Client: My target is a polymer-forming protein from the Rhizobium/Agrobacterium group: MDQHIGDLIVTDVTIVSRHVTGLTHVKPGGNLIASGGLSGGLKIEAGANAVVSGEVGRNIHNEGNLVLSGNVLGRILGPGSVIKSAEASVSGDDRPLTS

My starting binder is this nanobody: EVQLVESGGGLVQPGGSLTLSCAASGFTISTYVMAWYRQAPGKKRELVAGVIFKGKTEYMDSVKGRFTISRDNAKNSVYLQMNSLRAEDTAVYYCAAIKVYPRFYVYWGQGTLVTVSS

The two are predicted to dock like this:
Amino acid sequence: MDQHIGDLIVTDVTIVSRHVTGLTHVKPGGNLIASGGLSGGLKIEAGANAVVSGEVGRNIHNEGNLVLSGNVLGRILGPGSVIKSAEASVSGDDRPLTS
Amino acid sequence: EVQLVESGGGLVQPGGSLTLSCAASGFTISTYVMAWYRQAPGKKRELVAGVIFKGKTEYMDSVKGRFTISRDNAKNSVYLQMNSLRAEDTAVYYCAAIKVYPRFYVYWGQGTLVTVSS
């Protein structure tokens, strides 16, 4: 099984099925389709887009557009648009101290 | 009206093969990222295979070497050839069309059930 060790910079249309250990950073013009684990979290700049079906191990910082069907262990932050499927979960917002 | 219609699902024995088809209408697939996702009971929908504009393909690790995604722009269709099927491949399979330009959007099909069982 291949994995990407360290940060991943996305500047074009990129499909990622392997695990990324560092921060995945989608820059303007980038369009990420991710099914692998994004252990270091995800940052989506304005003008960037992501479709995420894998697990994100930290936060998603979203200033662009996110379509989420996977799990986020942290929170989704930032002003970008988010479309979540019924199966998606955001554990950091819903779990530990408030219910 | 944009539609994606999956077909080809069914019951198959382990080790068997199936070909899934996804017919698109209301748009031409040539400028979309086309993908197959699947969702097993109690699990999240996961990307199985994708193909971008230039034909570059990507597969999840557990299906590499067994599944092949292809597109036929003349028929406005995408296919998933599934060989050496295993029980863990049992799921509803969805076709997805991912529009990147001029604005970002994901279209989903209704799904076709694949059951791999003795």
């Amino acid at each position: 099984m291949d994995q990407h060790i360290g940060d991943l910079i996305v500047t074009d249309v990129t499909i990622v099925s392997r695990h990324v250990t560092g921060l995945t950073h989608v820059k303007p013009g980038g369009n990420l389709i991710a099914s692998g684990g994004l252990s270091g979290g995800l940052k989506i700049e304005a003008g960037a887009n992501a479709v995420v079906s894998g697990e994100v191990g930290r936060n998603i910082h979203n200033e662009g557009n996110l379509v989420l069907s996977g799990n986020v262990l942290g929170r989704i932050l930032g002003p970008g648009s988010v479309i979540k499927s019924a199966e998606a979960s955001v554990s950091g917002d819903d779990r530990p101290l408030t219910s | 009206e944009v539609q994606l219609v999956e077909s080809g699902g069914g019951l198959v024995q382990p080790g068997g093969s199936l070909t899934l088809s996804c017919a698109a209408s209301g748009f031409t697939i040539s400028t979309y990222v086309m993908a197959w996702y699947r969702q097993a009971p109690g699990k999240k929908r996961e990307l199985v295979a994708g193909v971008i504009f230039k034909g570059k393909t990507e597969y999840m690790d557990s299906v590499k070497g067994r599944f092949t995604i292809s597109r036929d722009n003349a028929k406005n269709s995408v296919y998933l050839q599934m060989n050496s099927l295993r029980a863990e491949d049992t799921a509803v399979y969805y076709c997805a069309a991912i529009k990147v330009y001029p604005r970002f959007y994901v279209y989903w099909g209704q799904g076709t059930l694949v059951t791999v069982s003795s």

How does it sit?

Consultant: Every structure and outcome here is computed, and none is measured. Numbering is sequential along each chain, not an antibody scheme.

The binder's CDR3 loop lies across the target's strands: Ile98 meets target Ile33, Val100 meets target Val13 and Asn31, and Phe104 and Val106 share target Val67. In CDR2, Ile52 and Glu58 rest on target Ile15, while Glu58 and the Tyr59 backbone hydrogen-bond to target Ser17, in a loop. From the framework, Leu47 touches target Ser35, and Lys44 reaches target Asn71 and Glu87. This is our baseline until a variant beats it.

Client: Binder Ile98 rests against target Ile33. Tell me what Ile98Ser does to affinity.

Consultant: Lowers it, in the prediction. No reliable pose emerges, but serine is probably too small and polar to cover that hydrophobic side chain.

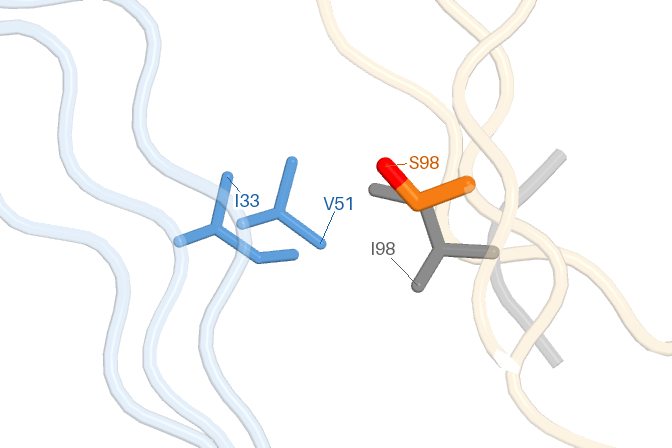
Ile98Ser beside target Ile33 and Val51, with the old side chain gray, the new one orange and target residues blue. The close-ups each come from a single predicted structure, whose polar contacts are dashed; the text goes by what most predictions agree on, which may be fewer bonds.

Client: Binder Val106 touches target Val67. With Val106Ile, is binding tightened or loosened?

Consultant: Loosened, by the look of the model. The binder's placement is uncertain, so crowding by the extra carbon is only a guess.

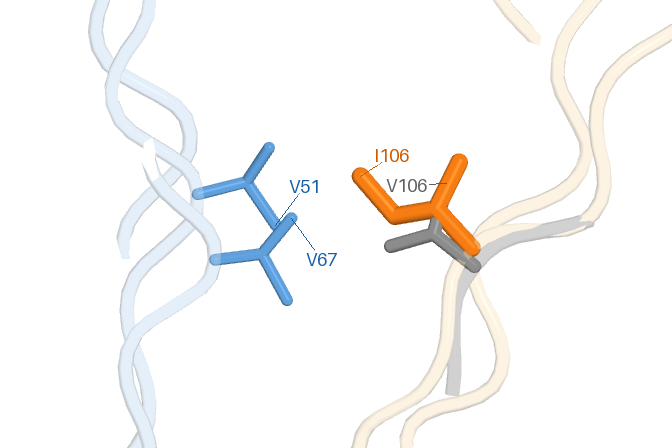
Val106Ile laid onto the baseline pose, near target Val51 and Val67.

Client: Binder Glu58 contacts target Ile15 and Ser17, Val100 meets target Val13 and Asn31, and Phe104 covers target Asn49, Val51 and Val67. Judge Glu58Leu + Val100His + Phe104Ser: does binding drop?

Consultant: Yes, predicted binding drops, with no dependable pose. Losing glutamate's hydrogen bond or the hydrophobic packing could explain it, but the changes can't be separated.

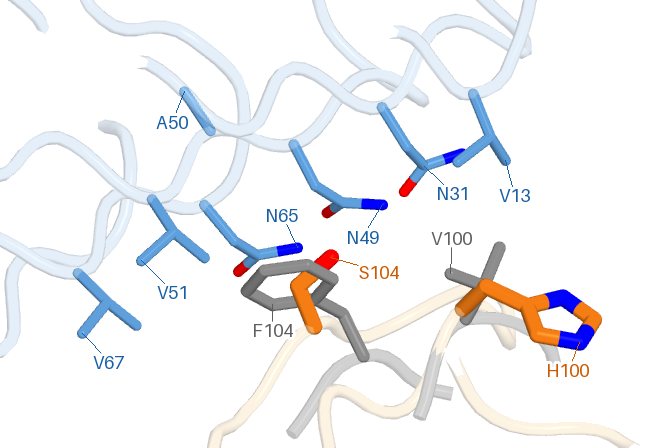
Phe104Ser and Val100His laid onto the baseline pose, with target residues including Val13, Asn31, Asn49 and Val67.

Client: At that same patch of target Asn49, Val51 and Val67, how does Phe104Pro look for binding?

Consultant: Very promising: predicted binding improves greatly, and this becomes the baseline. Pro104 nestles against target Asn49, Asn65 and Val67. Binder Val33 also gains contact with target Ile15, and the Val100 backbone hydrogen-bonds to target Asn49. Proline is compact and restricts the backbone, which may let the loop settle closer.

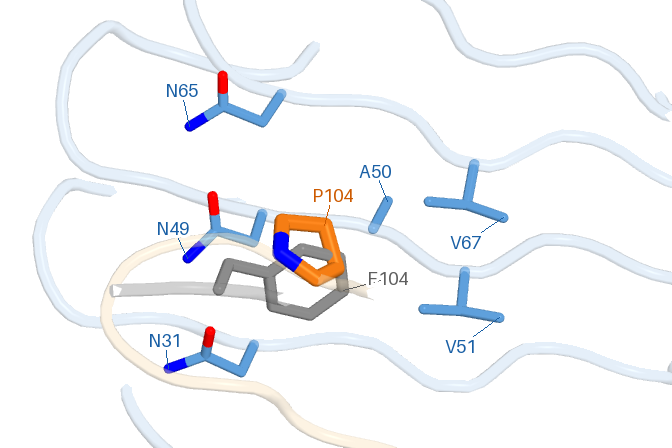
Phe104Pro among target residues including Asn49, Val51, Asn65 and Val67.

Client: Binder Gly50 grazes target Ile15, and the Tyr59 backbone bonds to target Ser17. What does Gly50Trp + Tyr59Gln do to affinity?

Consultant: Lowers it sharply in the model, leaving the pose unresolved. Glutamine could still supply a backbone bond, so I suspect tryptophan's bulk, though this pair doesn't isolate it.

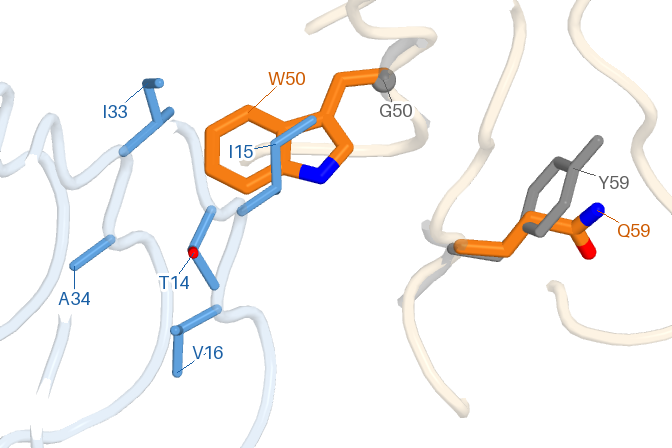
Gly50Trp + Tyr59Gln laid onto the baseline pose, with target residues including Ile15 and Ile33.

Client: Binder Val100 touches target Asn31 and bonds to Asn49, while binder Arg103 skims target Asn65. Does Val100Glu + Arg103Pro tighten or loosen binding?

Consultant: Loosens it greatly, as computed, with no trustworthy pose. Burying a charge could be costly, or another proline could distort the loop.

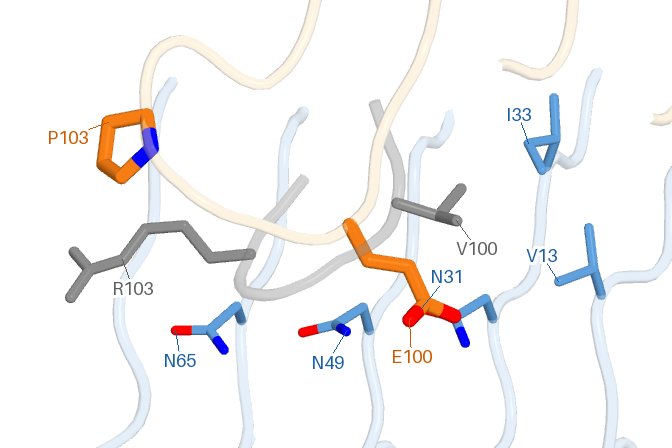
Val100Glu + Arg103Pro laid onto the baseline pose, with target residues including Asn31, Asn49 and Asn65.

Client: Binder Glu58 meets target Ile15 and Ser17, and Ile98 meets target Ile33. Does binding drop with Glu58Met + Ile98Gln?

Consultant: Yes, it is predicted to drop steeply. The new contacts are uncertain, but methionine can't reproduce glutamate's hydrogen bond, and glutamine brings a polar group to a hydrophobic spot. Either might hurt.

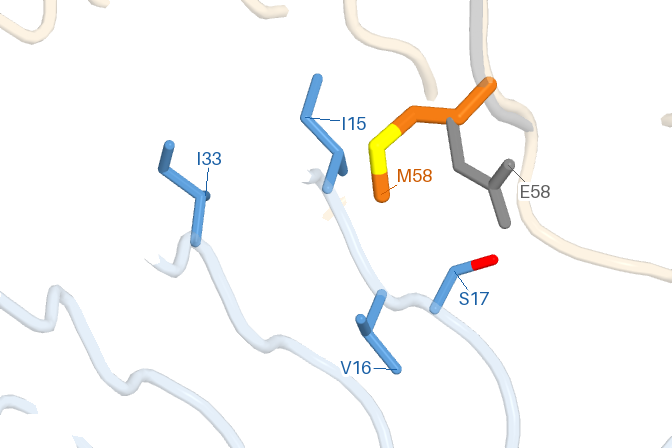
Glu58Met laid onto the baseline pose, near target Ile15, Val16, Ser17 and Ile33.

Client: In CDR2, binder Phe53 leans on target Val13. How does Phe53Pro look?

Consultant: Promising: modelled binding improves, and the change joins Phe104Pro in the baseline. Pro53 makes no lasting contact with the target, so contacts don't explain the gain. It may favor a useful CDR2 shape.

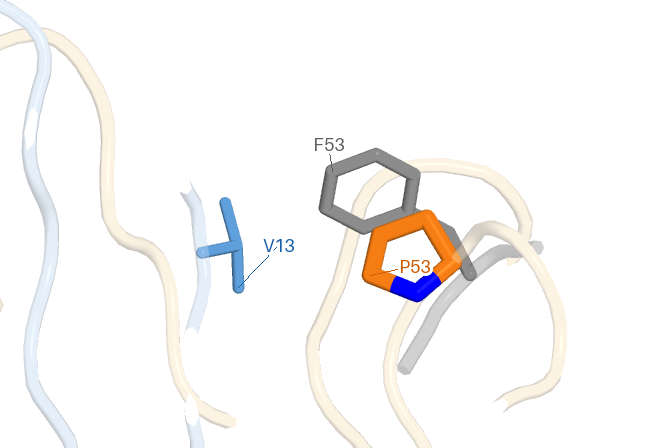
Phe53Pro near target Val13.

Client: Binder Ile52 now lies against target Val13 and Ile15. Tell me what Ile52Thr does to affinity.

Consultant: Leaves it about unchanged in the prediction, so Ile52 stays. Threonine touches the same residues, and its similarly branched shape may be enough.

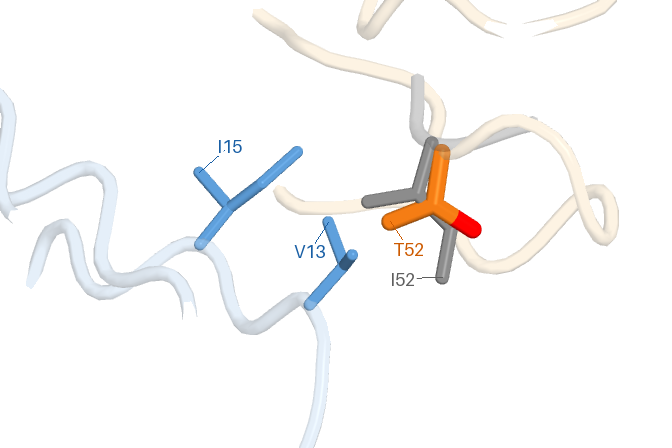
Ile52Thr beside target Val13 and Ile15.

Client: Binder Glu58 still rests on target Ile15 and bonds to Ser17. With Glu58Phe alone, is binding tightened or loosened?

Consultant: Much loosened, going by the model, and no clear pose remains. The ring is bulkier and can't make that hydrogen bond, which suggests this spot needs more than hydrophobic contact.

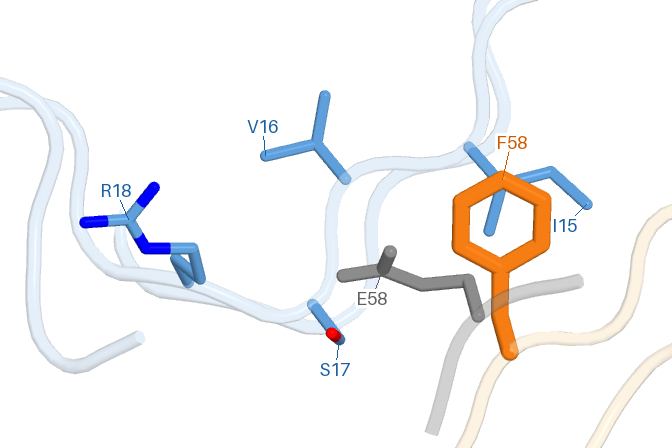
Glu58Phe near target Ile15, Val16, Ser17 and Arg18.

Client: Binder Arg103 now hydrogen-bonds to target Asn65 and Ser81, Pro104 sits on target Asn49, Asn65 and Val67, and Val106 brushes target Val51. Judge Arg103Gly + Pro104Met + Val106Ile: does binding drop?

Consultant: Yes, computed binding falls a long way, without a settled pose. Removing arginine's bonds and proline's restraint may unsettle CDR3, though each change's share is unknown.

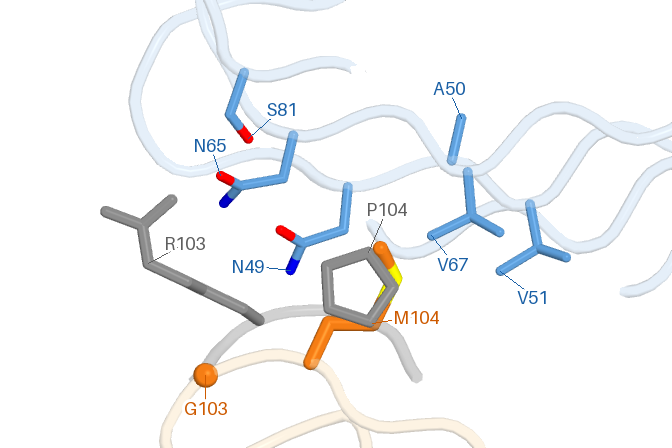
Pro104Met and Arg103Gly with target residues including Asn49, Asn65, Val67 and Ser81.

Client: How does Pro104Met look by itself, replacing the proline on target Asn49, Asn65 and Val67?

Consultant: Poor; predicted binding deteriorates greatly. Methionine lies against target Asn31, Ile33, Asn49, Ala50 and Val51, leaving Asn65 and Val67, and binder Val100 loses its backbone bond to target Asn49. A wider reach apparently can't replace the loop shape that proline sets.

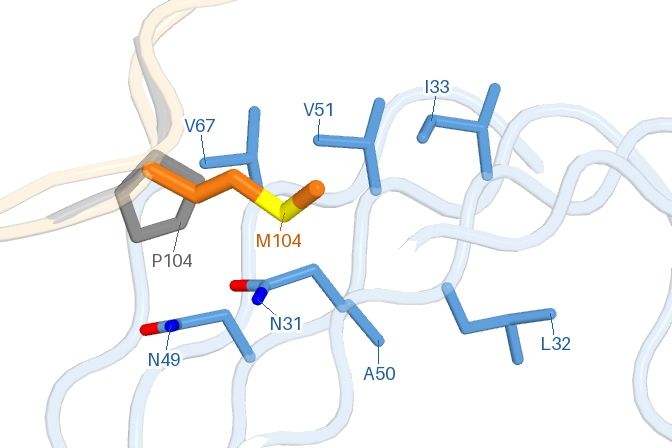
Pro104Met among target residues including Asn31, Ile33, Asn49 and Val51.

Client: Binder Ile98 contacts target Ile33 and Val51, while Val100 touches target Asn31 and bonds to Asn49. What does Ile98Phe + Val100Gln do to affinity?

Consultant: Lowers it, as modelled. Those contacts all persist, and Gln100 adds a hydrogen bond to target Asn31, so contacts don't account for the loss. The larger side chains may fit less comfortably.

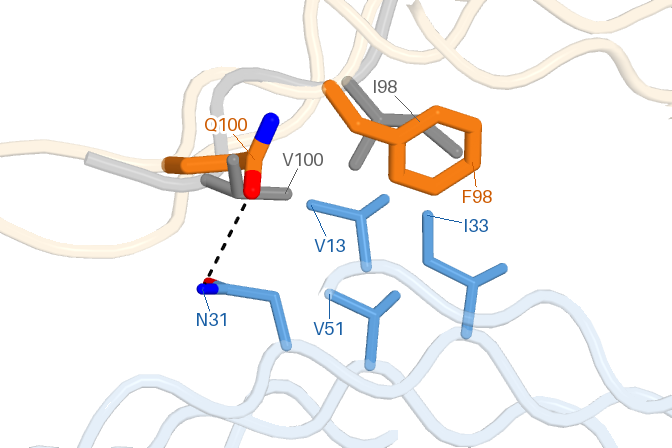
Ile98Phe + Val100Gln beside target Val13, Asn31, Ile33 and Val51.

Client: The binder's Val33, in CDR1, sits against the target's Ile15 and Ile33. Does Val33Ile tighten or loosen binding?

Consultant: Loosens it greatly, according to the prediction. The new side chain keeps target Ile33 but trades Ile15 for Val13. Even an extra carbon seems to disturb this fit.

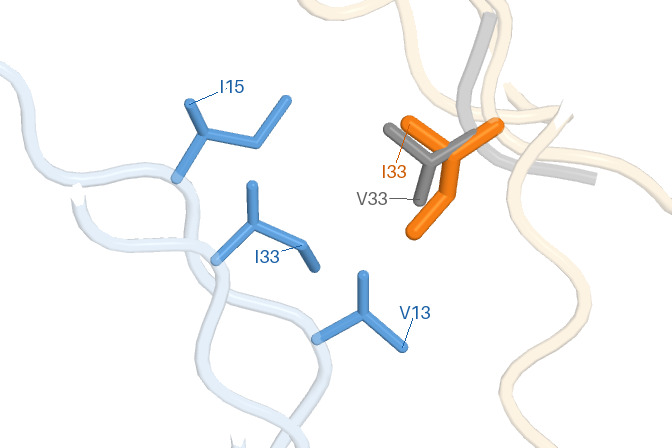
Binder Val33Ile beside target Val13, Ile15 and Ile33.

Client: Binder Gly50 only just reaches target Ile15. Judge Gly50Phe: does binding drop?

Consultant: Yes, expected binding drops steeply, and the binder can't be placed reliably. Together with the tryptophan variant, this suggests there is no room for a ring.

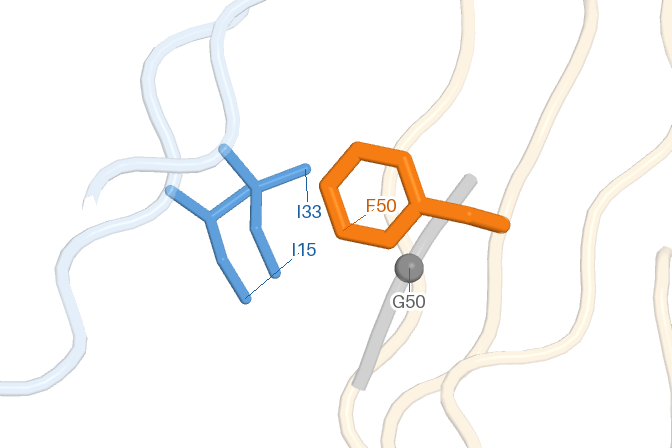
Gly50Phe near target Ile15 and Ile33.

Client: Binder Tyr101 and Tyr105 have no consistent target contact, and Pro102 lightly brushes target Asn49 and Asn65. How does Tyr101Gly + Pro102Gly + Tyr105Phe look?

Consultant: Promising: predicted binding improves, and all three enter the baseline. The Gly101 and Gly102 backbones hydrogen-bond to target Asn31 and Asn49 respectively, while Phe105 finds no regular partner. Binder Val100 gains target Val13 but loses its bond to Asn49. Added flexibility may help the backbone meet those asparagines, though no single change can take the credit.

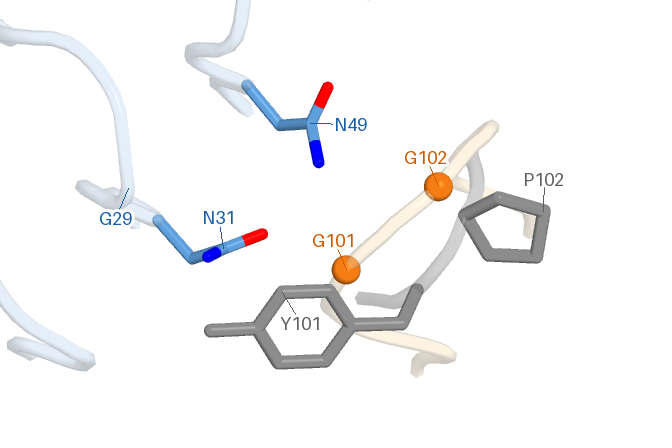
Tyr101Gly and Pro102Gly near target Gly29, Asn31 and Asn49.

Client: With those glycines bonded to target Asn31 and Asn49, tell me what Gly101Tyr + Gly102Ser does to affinity.

Consultant: Raises it in the model, so both are kept. The backbone bonds survive, Tyr101 now rests on target Val13, and binder Pro104 adds target Val51. Glycine therefore isn't required for those bonds. Removing Pro102 may have been what mattered earlier, with the restored tyrosine now adding packing.

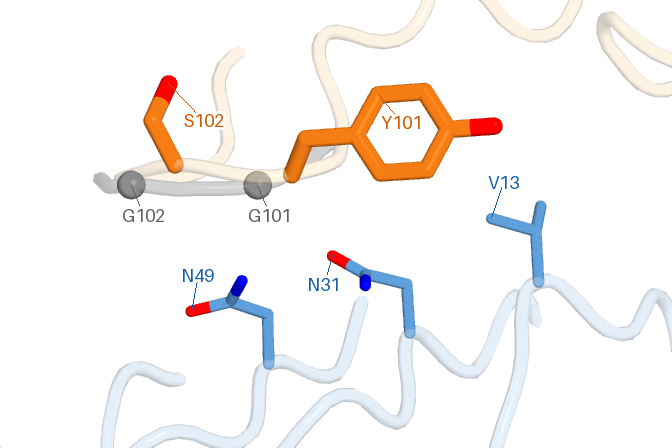
Gly101Tyr + Gly102Ser beside target Val13, Asn31 and Asn49.

Client: Which design comes out best overall?

Consultant: That one, which differs from the start by Phe53Pro + Pro102Ser + Phe104Pro + Tyr105Phe. It is predicted to bind far better, with a confidently modelled interface. Its sequence is: EVQLVESGGGLVQPGGSLTLSCAASGFTISTYVMAWYRQAPGKKRELVAGVIPKGKTEYMDSVKGRFTISRDNAKNSVYLQMNSLRAEDTAVYYCAAIKVYSRPFVYWGQGTLVTVSS

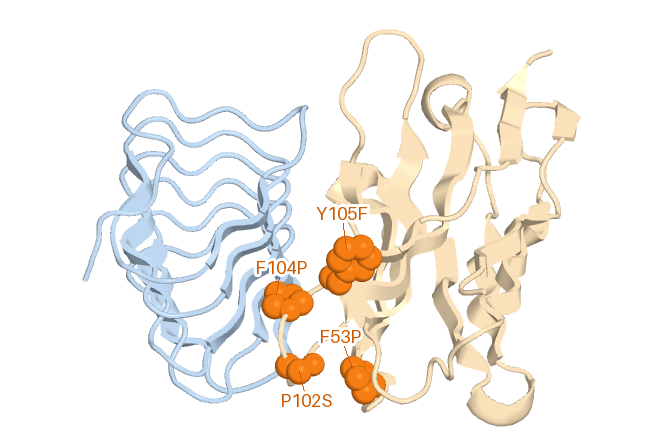
The final complex, with the target pale blue, the binder pale orange and side chains that differ from the start as orange spheres.

Client: What does this target want from a binder?

Consultant: The predictions favor closely sized hydrophobic side chains over its strands: binder Val33 on target Ile15 and Ile33, Ile98 on target Ile33 and Val51, and Val100 and Tyr101 on target Val13. Binder position 52 accepts isoleucine or threonine.

They also favor Glu58 and the Tyr59 backbone bonding to target Ser17, and the backbone at binder positions 101 and 102 bonding to target Asn31 and Asn49, with a small residue at 102. Proline is preferred at 104, against target Asn49, Val51, Asn65 and Val67, and at 53, perhaps for loop shape.

In the binder, they argue against rings at 50, hydrophobic replacements for Glu58, polar residues at 98, methionine or phenylalanine at 104, and enlarging Val33 or Val106 even to isoleucine.